# A helical minibinder on a RelE/ParE-family toxin

The binder in this section covers a compact patch of its target: one face of a helix, the loop that follows it, and the first residues of the chain. The target is a type II toxin-antitoxin system toxin of the RelE/ParE family, from Chitinophagaceae. Toxins of this kind are normally held in check by a partner antitoxin protein.

Target sequence: MIVRWSKRAQSELQLAYDYIKLDSSQNAEKVKDKLISRTETLAAFPEIYPLDKYKINNRGRYRAFVLYHYRISYKVMKDAVLIVRLRHTSMSPLSY

Starting binder, 63 residues: QSDRRYLIRFYQRIQKSKSPKKARKIVEAFAKRMDFSKREAKRLEKAVEKLLSGKGKKFKLLQ

In silico complex, binder last:
């Protein structure tokens, strides 16, 4: 199983990185690396985190977790995990 | 890259473990190395138990 990132999730990761970098380049790299690394564990244990309550009509494929105040939402597919959203927890939770 | 290789080795060690106690020790070391919170570590422990009991989905890890 592989981990893929949607274009939206890639852009949201870049925005998070750029925002943190305003304060600390070192912290921006650390947070980026930890977020990516944590998503890699999903290749082995895609169902480790709970179902995403913000997913409209979630029929059991969308899950989410929080790390470093970022909520990462992902979809479990047959042969891949797709990272679909990455948003700071201080932002309003958006249904999707 | 080193986190990915560590994950693959962790998965292999879990599958070769022959006791629940040994498997829990392997999970604890991995959770510490990967900086899992206590809640995340417990979730991982349950996921590993499910895998070893044959109730969890098996996923092929790429090298």
């Amino acid at each position: 199983m592989i981990v893929r990132w949607s274009k939206r999730a890639q852009s949201e990761l870049q925005l998070a990185y750029d925002y943190i970098k305003l304060d600390s380049s070192q912290n921006a790299e650390k947070v980026k690396d930890k977020l990516i690394s944590r998503t890699e564990t999903l290749a082995a244990f895609p169902e480790i985190y709970p179902l995403d309550k913000y997913k409209i009509n979630n029929r059991g494929r969308y899950r989410a977790f929080v790390l470093y105040h970022y909520r990462i939402s992902y979809k479990v597919m047959k042969d891949a995990v797709l990272i679909v959203r990455l948003r700071h927890t201080s932002m309003s939770p958006l249904s999707y | 890259q080193s986190d990915r290789r560590y994950l693959i080795r962790f998965y292999q060690r879990i599958q070769k473990s022959k006791s629940p106690k040994k498997a829990r020790k392997i999970v604890e070391a991995f959770a510490k190395r990967m900086d899992f919170s206590k809640r995340e570590a417990k979730r991982l422990e349950k996921a590993v138990e499910k895998l070893l009991s044959g109730k969890g989905k098996k996923f092929k890890l790429l090298q």

The patch has two characters. The target's helix offers polar and charged groups at Ser37, Arg38 and Thr41, then turns greasy at Ala43 and Ala44. The loop beyond it carries Phe45, Pro46, Ile48 and Tyr49, with Met1 and Ile2 close by. In the starting model, three binder helices and a C-terminal tail cover this surface. Phe10, Tyr11, Leu44, Ala47, Val48 and Leu51 of the binder surround the target's Phe45, while the binder's Glu40 pairs with the target's Arg38.

The complexes are computed models, and whether a swap helps or harms binding is likewise a computed prediction that no experiment has checked. Each step below applies one or more swaps to the parent, the best design so far.

## Helix 3 and the loop facing Arg38

Step 1 combines Leu44→Phe + Val48→Tyr on the binder's third helix with Leu61→Gln in its tail. The predicted annotation for this trio is strongly affinity-reducing, and the parent stays. In the parent, Leu44 touches the target's Phe45 and Ile48, Val48 touches Phe45, and Leu61 lies against Ala43 and Ala44. The variant's model never settles into a reliable placement, so its new contacts cannot be read. Two larger side chains may crowd the space around Phe45, but the trio does not show which swap matters.

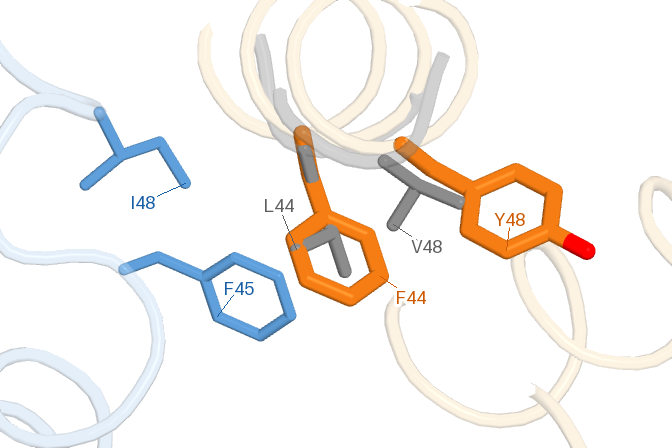
Close-up of Leu44→Phe and Val48→Tyr with the target's Phe45 and Ile48; old side chains are gray, new ones orange and target residues blue. Only one of the repeated predictions is pictured each time, with dashes for its possible hydrogen bonds; some don't hold up in repeat predictions, and the text doesn't count them.

Step 2 joins Met34→His, at the end of helix 2, to Glu40→Asp + Leu51→Phe on helix 3. What this set does, basically, is reduce predicted binding, by a plain margin, so the parent is kept. Met34's backbone hydrogen bond to the target's Arg38 gives way to a glancing contact from His34. Asp40 keeps the salt bridge with Arg38 but loses Tyr49, and Phe51 still covers Phe45. The binder's Asp3 lets go of Ser37, although Tyr6 now hydrogen-bonds there and Asp35 pairs with the target's Lys34. The new polar contacts evidently do not compensate in the prediction, and the blame cannot be divided from this step alone.

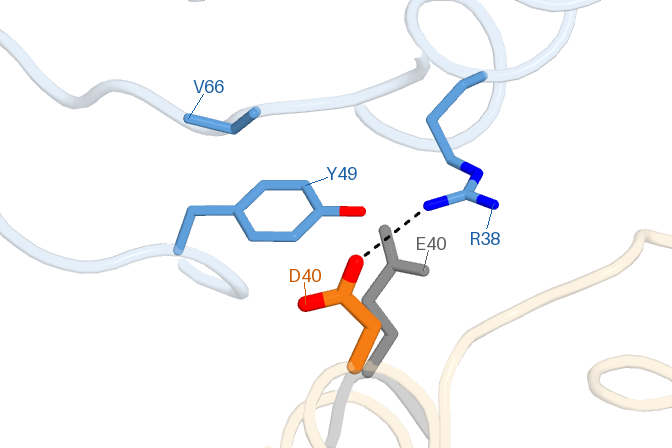
Close-up of Glu40→Asp with the target's Arg38, Tyr49 and Val66.

Step 3 tests Met34→His alone. Modelled engagement of the target by this variant wanes sharply, and the parent remains. Met34 contributes a backbone hydrogen bond to the target's Arg38, and with His34 the complex has no dependable arrangement to inspect. A likely reason is that a polar ring is a poor substitute for a flexible, nonpolar side chain here.

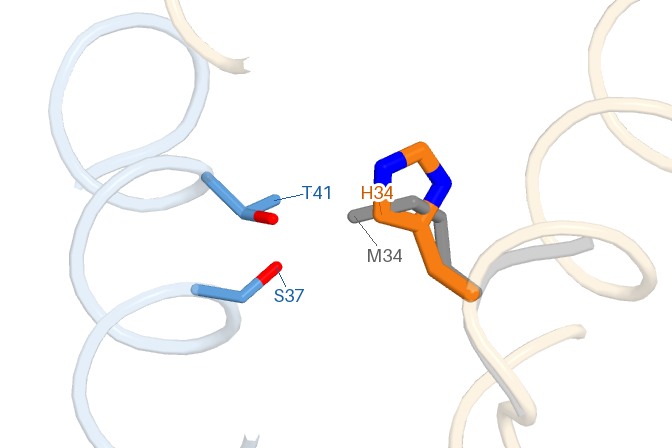
Close-up of Met34→His with the target's Ser37 and Thr41.

Step 4 tests Glu40→Asp alone. Versus the parent, it is predicted to bind about equally well, so it is not carried forward. Asp40 keeps both the salt bridge with the target's Arg38 and the contact with Tyr49, losing only the hydrogen bond to Tyr49. Elsewhere, Arg43 gains contact with Tyr49, while Tyr11 loses Phe45 and Met34 loses its backbone bond to Arg38. Retaining the negative charge opposite Arg38 probably matters more than the exact length of the side chain.

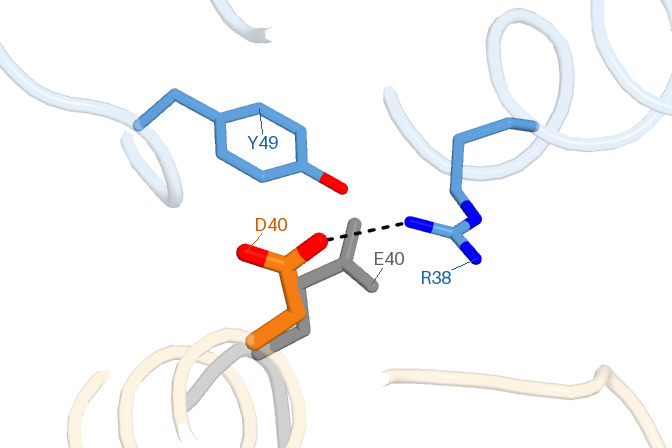
Close-up of Glu40→Asp with the target's Arg38 and Tyr49.

Step 5 brings together Asp3→Pro on helix 1, Phe36→Lys in the loop after helix 2, and Glu40→Ser on helix 3. Basically, the set pushes predicted binding far downward, and the parent stands. Asp3 hydrogen-bonds to the target's Ser37, Phe36 covers Arg38 and Thr41, and Glu40 holds Arg38 and Tyr49. None of the replacements can be placed with confidence. The set removes a negative charge near Arg38 and adds a positive one, which plausibly creates repulsion, though the three effects remain tangled.

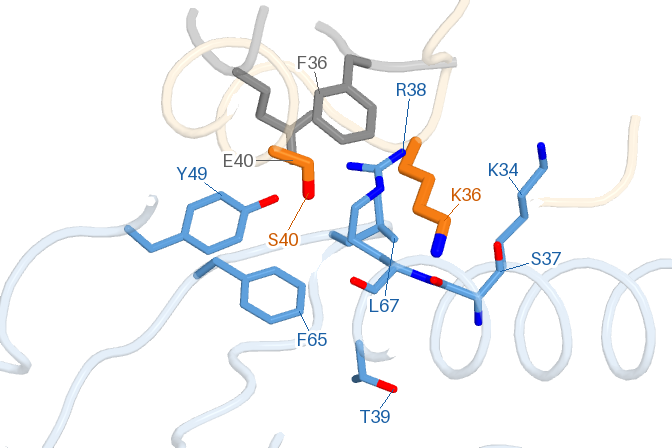
Close-up of Glu40→Ser and Phe36→Lys, laid onto the earlier design's pose, with the target's Lys34, Ser37, Arg38, Thr39, Tyr49, Phe65 and Leu67.

Step 6 places a large aromatic at the same helix 3 position, Glu40→Trp. Its predicted annotation is strongly affinity-reducing, so the parent is unchanged. Glu40's salt bridge with the target's Arg38 and its hydrogen bond to Tyr49 have no visible successor, because the model gives Trp40 no trustworthy position. Tryptophan is uncharged and cannot form that salt bridge, which probably accounts for at least part of the loss.

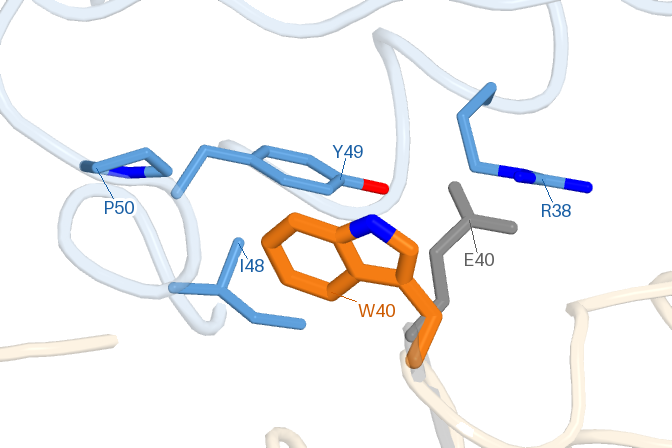
Close-up of Glu40→Trp, laid onto the earlier design's pose, with the target's Arg38, Ile48, Tyr49 and Pro50.

Step 7 combines Phe10→Asn on helix 1, Asp35→Lys in the loop and Val48→Met on helix 3. What the trio does, basically, is reduce predicted binding by a large amount, and the parent persists. Phe10 and Val48 both lie against the target's Phe45, while Asp35 offers a backbone hydrogen bond to Arg38. The variant's interface is too uncertain to compare. Polar Asn10 is likely to be a weak partner for an aromatic ring, but the separate contributions stay unknown.

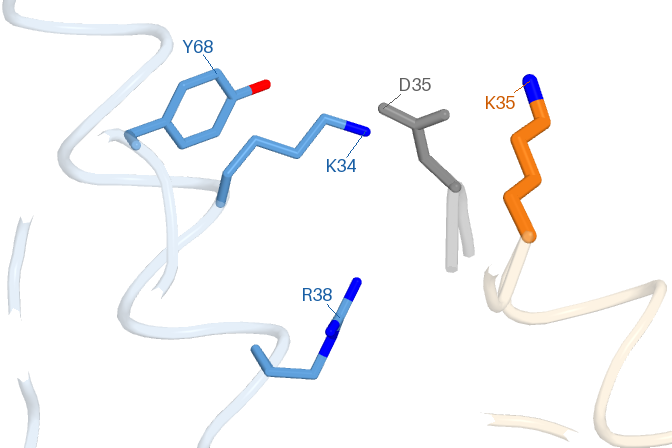
Close-up of Asp35→Lys with the target's Lys34, Arg38 and Tyr68.

## Aromatic side chains on helices 1 and 2

Step 8 exchanges one aromatic for a larger one on helix 1, Phe10→Trp. Modelled engagement of the target wanes by a plain margin, and the parent is retained. Both Phe10 and Trp10 lie against the target's Phe45, so the contacts do not explain the drop. The bulkier ring may simply fit less comfortably.

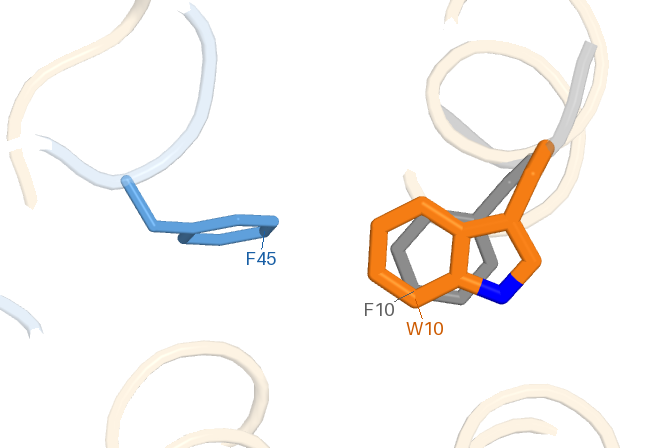
Close-up of Phe10→Trp with the target's Phe45.

Step 9 turns to the middle of helix 2 with Phe30→Tyr. Versus the parent, the variant is predicted to bind better, by a plain margin, and it becomes the new parent. Phe30 only rests against the target's Thr41; Tyr30 keeps that contact and adds a hydrogen bond to the same residue. The extra hydroxyl probably helps by giving polar Thr41 a polar partner without giving up the aromatic ring.

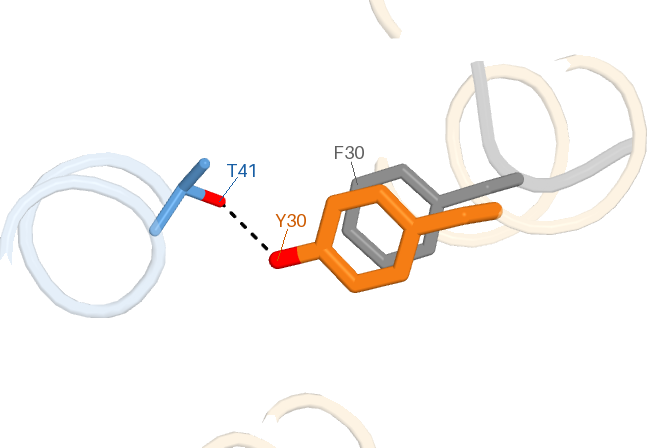
Close-up of Phe30→Tyr with the target's Thr41.

## Ile48 and Ser37, at opposite edges

Step 10 joins Tyr6→Gln on helix 1, Arg33→Glu on helix 2 and Arg43→Leu on helix 3. Basically, the set pushes predicted binding nowhere, and the parent is kept. Positions 6 and 33 have no lasting contact with the target before or after. Arg43 touches the target's Ile48, whereas Leu43 reaches both Ile48 and Tyr49. Meanwhile Tyr30 loses its packing against Thr41, which may offset the gain.

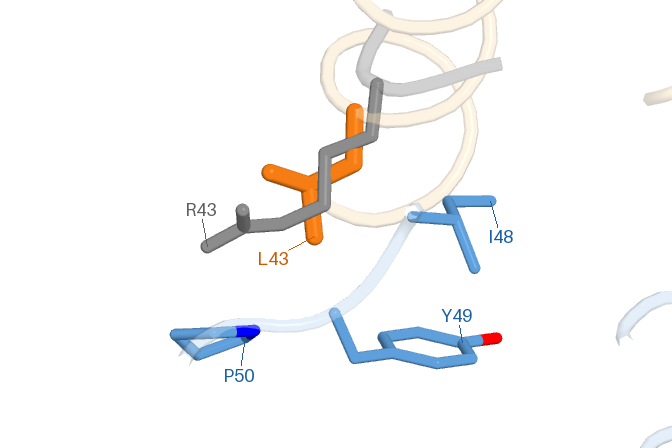
Close-up of Arg43→Leu with the target's Ile48, Tyr49 and Pro50.

Step 11 tests Asp3→Pro alone, near the start of helix 1. The predicted annotation is affinity-neutral, and the parent stays. Asp3 hydrogen-bonds to the target's Ser37 and also touches Ser37 and the target's Glu40. Pro3 loses the hydrogen bond but keeps both contacts. This polar bond at the edge of the interface therefore seems to add little.

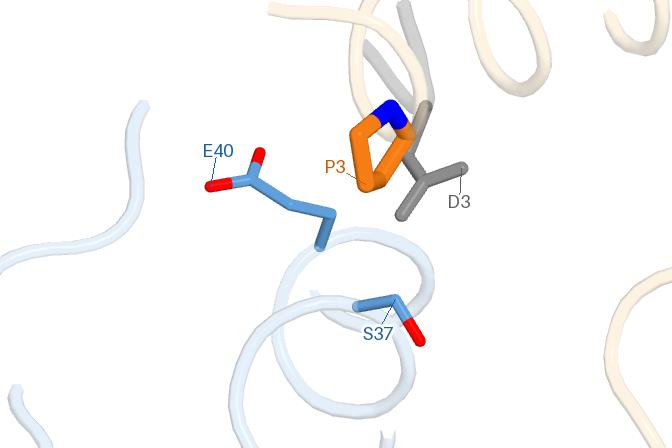
Close-up of Asp3→Pro with the target's Ser37 and Glu40.

## Tyr11 over Ala44 and Phe45

Step 12 places a charge in the middle of helix 1 with Tyr11→Glu. What it does, basically, is reduce predicted binding severely, and the parent is retained. Tyr11 covers the target's Ala44 and Phe45; Glu11 only grazes Ala44. Leu7 also loses Ala44, Leu51 loses Phe45 and Phe59 loses Met1. A new salt bridge from Asp3 to the target's Lys34 and a contact from Leu7 to the target's Glu40 do not make up for this. A charged side chain is probably a poor match for such a nonpolar surface.

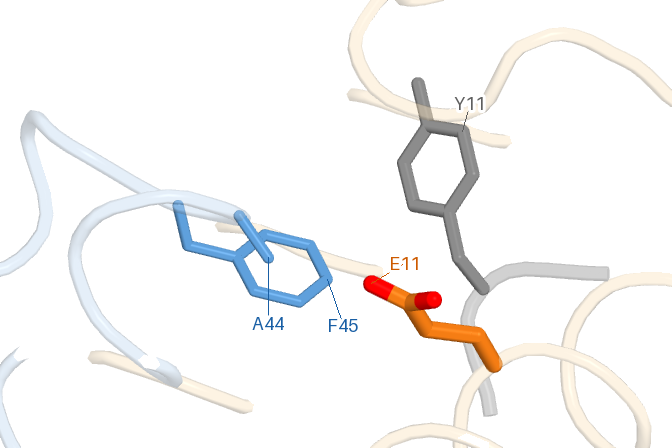
Close-up of Tyr11→Glu with the target's Ala44 and Phe45.

Step 13 combines Asp3→Glu + Tyr11→Phe on helix 1 with Leu44→Val on helix 3. Modelled engagement of the target wanes greatly, so the parent remains. Tyr11 and Leu44 both cover the target's Phe45, Tyr11 also meets Ala44, and Leu44 also meets Ile48. The variant yields no pose firm enough to show what replaces these contacts. Val44 is smaller than leucine and may fill less space, but no single swap can be held responsible.

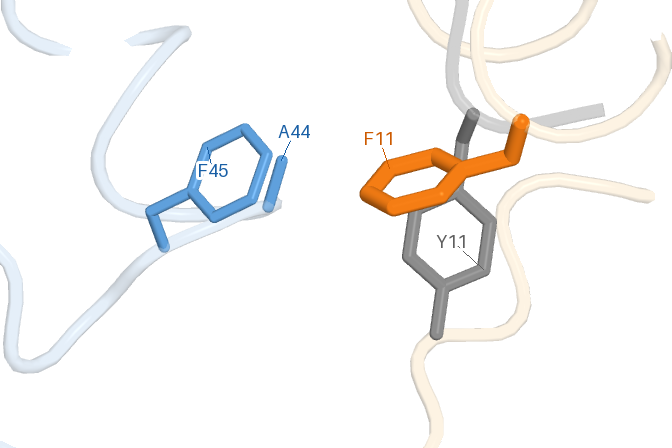
Close-up of Tyr11→Phe with the target's Ala44 and Phe45.

## Helix 3 along the 45–49 loop

Step 14 joins Ile26→Leu on helix 2 to Arg43→Leu + Ala47→Ser on helix 3. Versus the parent, the trio is predicted to bind better, by a plain margin, and it becomes the new parent. Position 26 has no steady contact with the target either way. Leu43 touches the target's Tyr49 as well as Ile48, where Arg43 touches only Ile48, and Ser47 remains against Phe45 as Ala47 did. The binder's unchanged Lys50 also gains a salt bridge with the target's Glu47. The added nonpolar and charged contacts are a plausible source of the gain, which belongs to the trio as a whole.

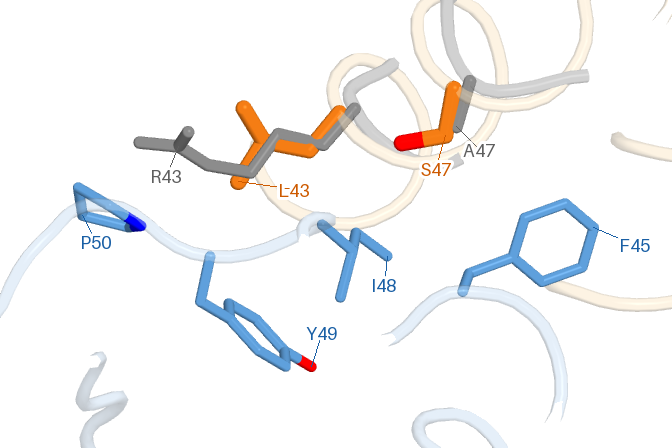
Close-up of Arg43→Leu and Ala47→Ser with the target's Phe45, Ile48, Tyr49 and Pro50.

Step 15 applies Glu40→Asp to this newer parent. Basically, it pushes predicted binding nowhere, and the parent stays. As before, Asp40 keeps the salt bridge with the target's Arg38 and the contact with Tyr49, without the hydrogen bond to Tyr49. Met34's backbone bond to Arg38 also disappears. The preserved negative charge again offers a reasonable explanation for the small effect.

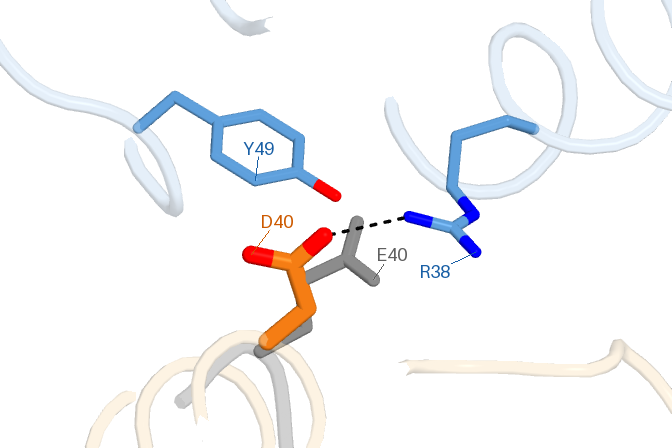
Close-up of Glu40→Asp with the target's Arg38 and Tyr49.

## Helix 1 and its neighbours

Step 16 combines Arg4→His + Tyr11→Leu on helix 1 with Phe36→Gln in the loop after helix 2. The predicted annotation is strongly affinity-reducing, and the parent is kept. Arg4's side chain hydrogen-bonds to the backbone of the target's Met1 and forms a salt bridge with the target's Glu40. Tyr11 covers Ala44 and Phe45, and Phe36 covers Arg38 and Thr41. The variant's contacts cannot be resolved. Losing two aromatic rings at once probably weakens the nonpolar cover, though the share due to each swap is unknown.

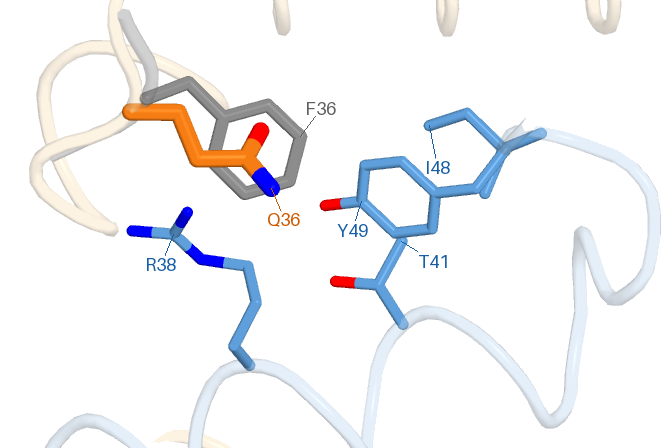
Close-up of Phe36→Gln, laid onto the earlier design's pose, with the target's Arg38, Thr41, Ile48 and Tyr49.

Step 17 applies Asp3→Pro to the current parent. What it does, basically, is leave predicted binding about as it was, and it is not carried forward. Asp3's hydrogen bond to the target's Ser37 is exchanged for contact between Pro3 and both Ser37 and the target's Glu40. One modest edge interaction appears to substitute for another.

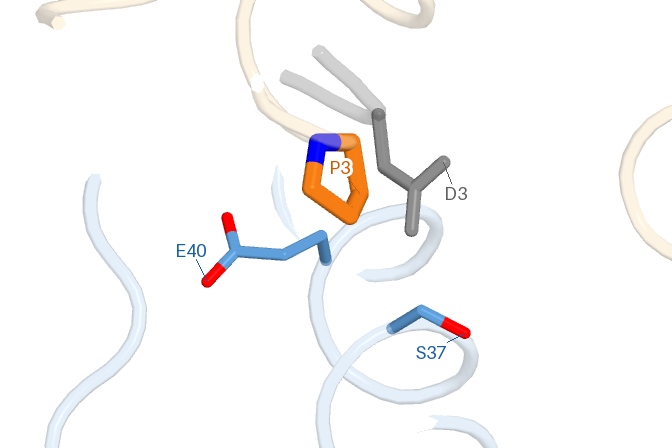
Close-up of Asp3→Pro with the target's Ser37 and Glu40.

Step 18 adds two swaps to that one: Asp3→Pro + Arg9→Ser on helix 1, with Ala41→Leu on helix 3. Modelled engagement of the target persists essentially unchanged, and the parent stays. Pro3 again touches Ser37 and the target's Glu40, while positions 9 and 41 have no steady contact in either design. Leu7 gains Phe45, but Phe59 loses Met1 and Pro46, and Lys60 loses its backbone-to-backbone bond with Met1. The contacts do not explain why these tail losses carry so little predicted cost.

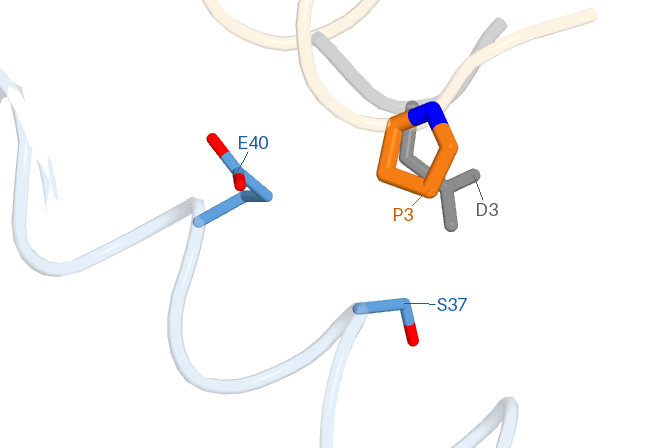
Close-up of Asp3→Pro with the target's Ser37 and Glu40.

## Position 43 beside Ile48 and Tyr49

Step 19 shortens a helix 3 side chain with Leu43→Val. Versus the parent, the variant is predicted to bind far worse, and the parent is retained. Leu43 touches the target's Ile48 and Tyr49; Val43 keeps only Ile48. The salt bridge between Lys50 and the target's Glu47 also disappears, while Arg4 gains contact with the target's Glu40. Valine's smaller size may explain the lost reach to Tyr49, though so large a drop exceeds what these contacts alone would suggest.

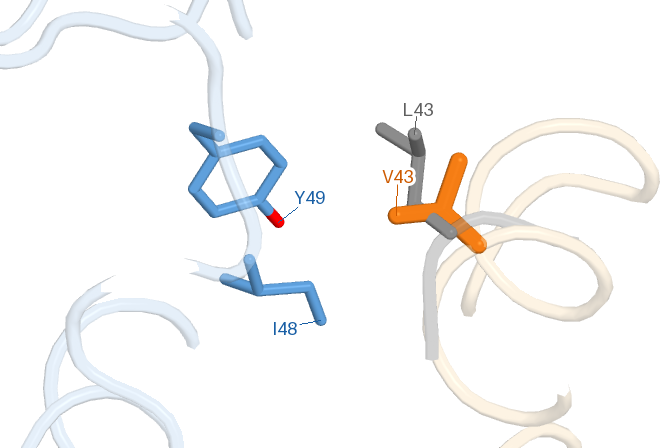
Close-up of Leu43→Val with the target's Ile48 and Tyr49.

The best design overall is therefore the parent formed at step 14. It carries Phe30→Tyr, Ile26→Leu, Arg43→Leu and Ala47→Ser, and it is predicted to bind far better than the starting design.

Final binder: QSDRRYLIRFYQRIQKSKSPKKARKLVEAYAKRMDFSKREAKLLEKSVEKLLSGKGKKFKLLQ

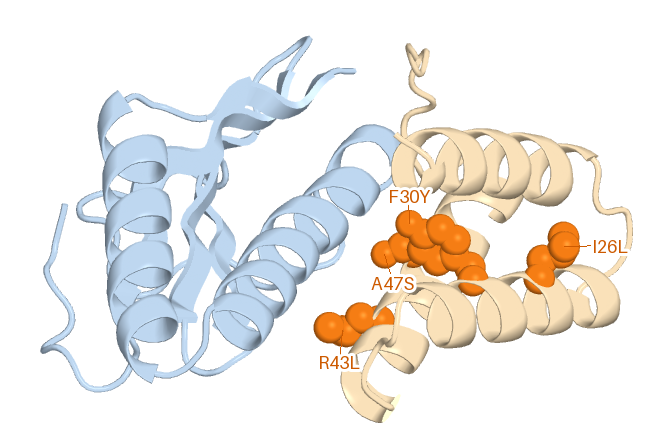
The whole final complex, with the target in pale blue, the binder in pale orange and the side chains that differ from the start as orange spheres.

## What this target wants from a binder

The predictions favor a nonpolar cover over the target's Ala44 and Phe45. At binder position 10, phenylalanine is preferred to tryptophan, even though both touch Phe45. At position 11, tyrosine suits the surface and glutamate does not; phenylalanine and leucine appear there only in unsuccessful combinations, so neither is settled. Leu44 and Val48 also belong to this cover, but their replacements were never tested alone. Keeping them is the cautious choice.

Opposite the target's Arg38, the predictions favor a negative charge at binder position 40. Aspartate does about as well as glutamate in two different parents, whereas tryptophan is predicted to be much worse; serine fares badly too, but only alongside other swaps. Nearby, Met34 is best left alone, since histidine there is predicted to be strongly unfavorable by itself. Phe36 also merits caution, because lysine and glutamine both occur in failed sets.

At position 30, the favored side chain is an aromatic ring with a hydroxyl, which can both touch and hydrogen-bond to the target's Thr41. At position 43, leucine meets Ile48 and Tyr49 and belongs to the improved trio, though it also sits in a neutral one; the shorter valine is strongly disfavored. Ser47 is compatible with that improvement, but its own effect is unknown, as is that of Leu26.

The edge near the target's Ser37 is more forgiving: proline can replace Asp3 with little predicted change. Overall, the predictions favor filling the Phe45 patch with well-fitted nonpolar groups, matching Arg38 with an acid, and adding polar groups where they gain a partner without giving up existing contact. What they warn against is charge over Ala44 and Phe45, loss of the acid facing Arg38, and the assumption that a larger side chain must improve predicted binding.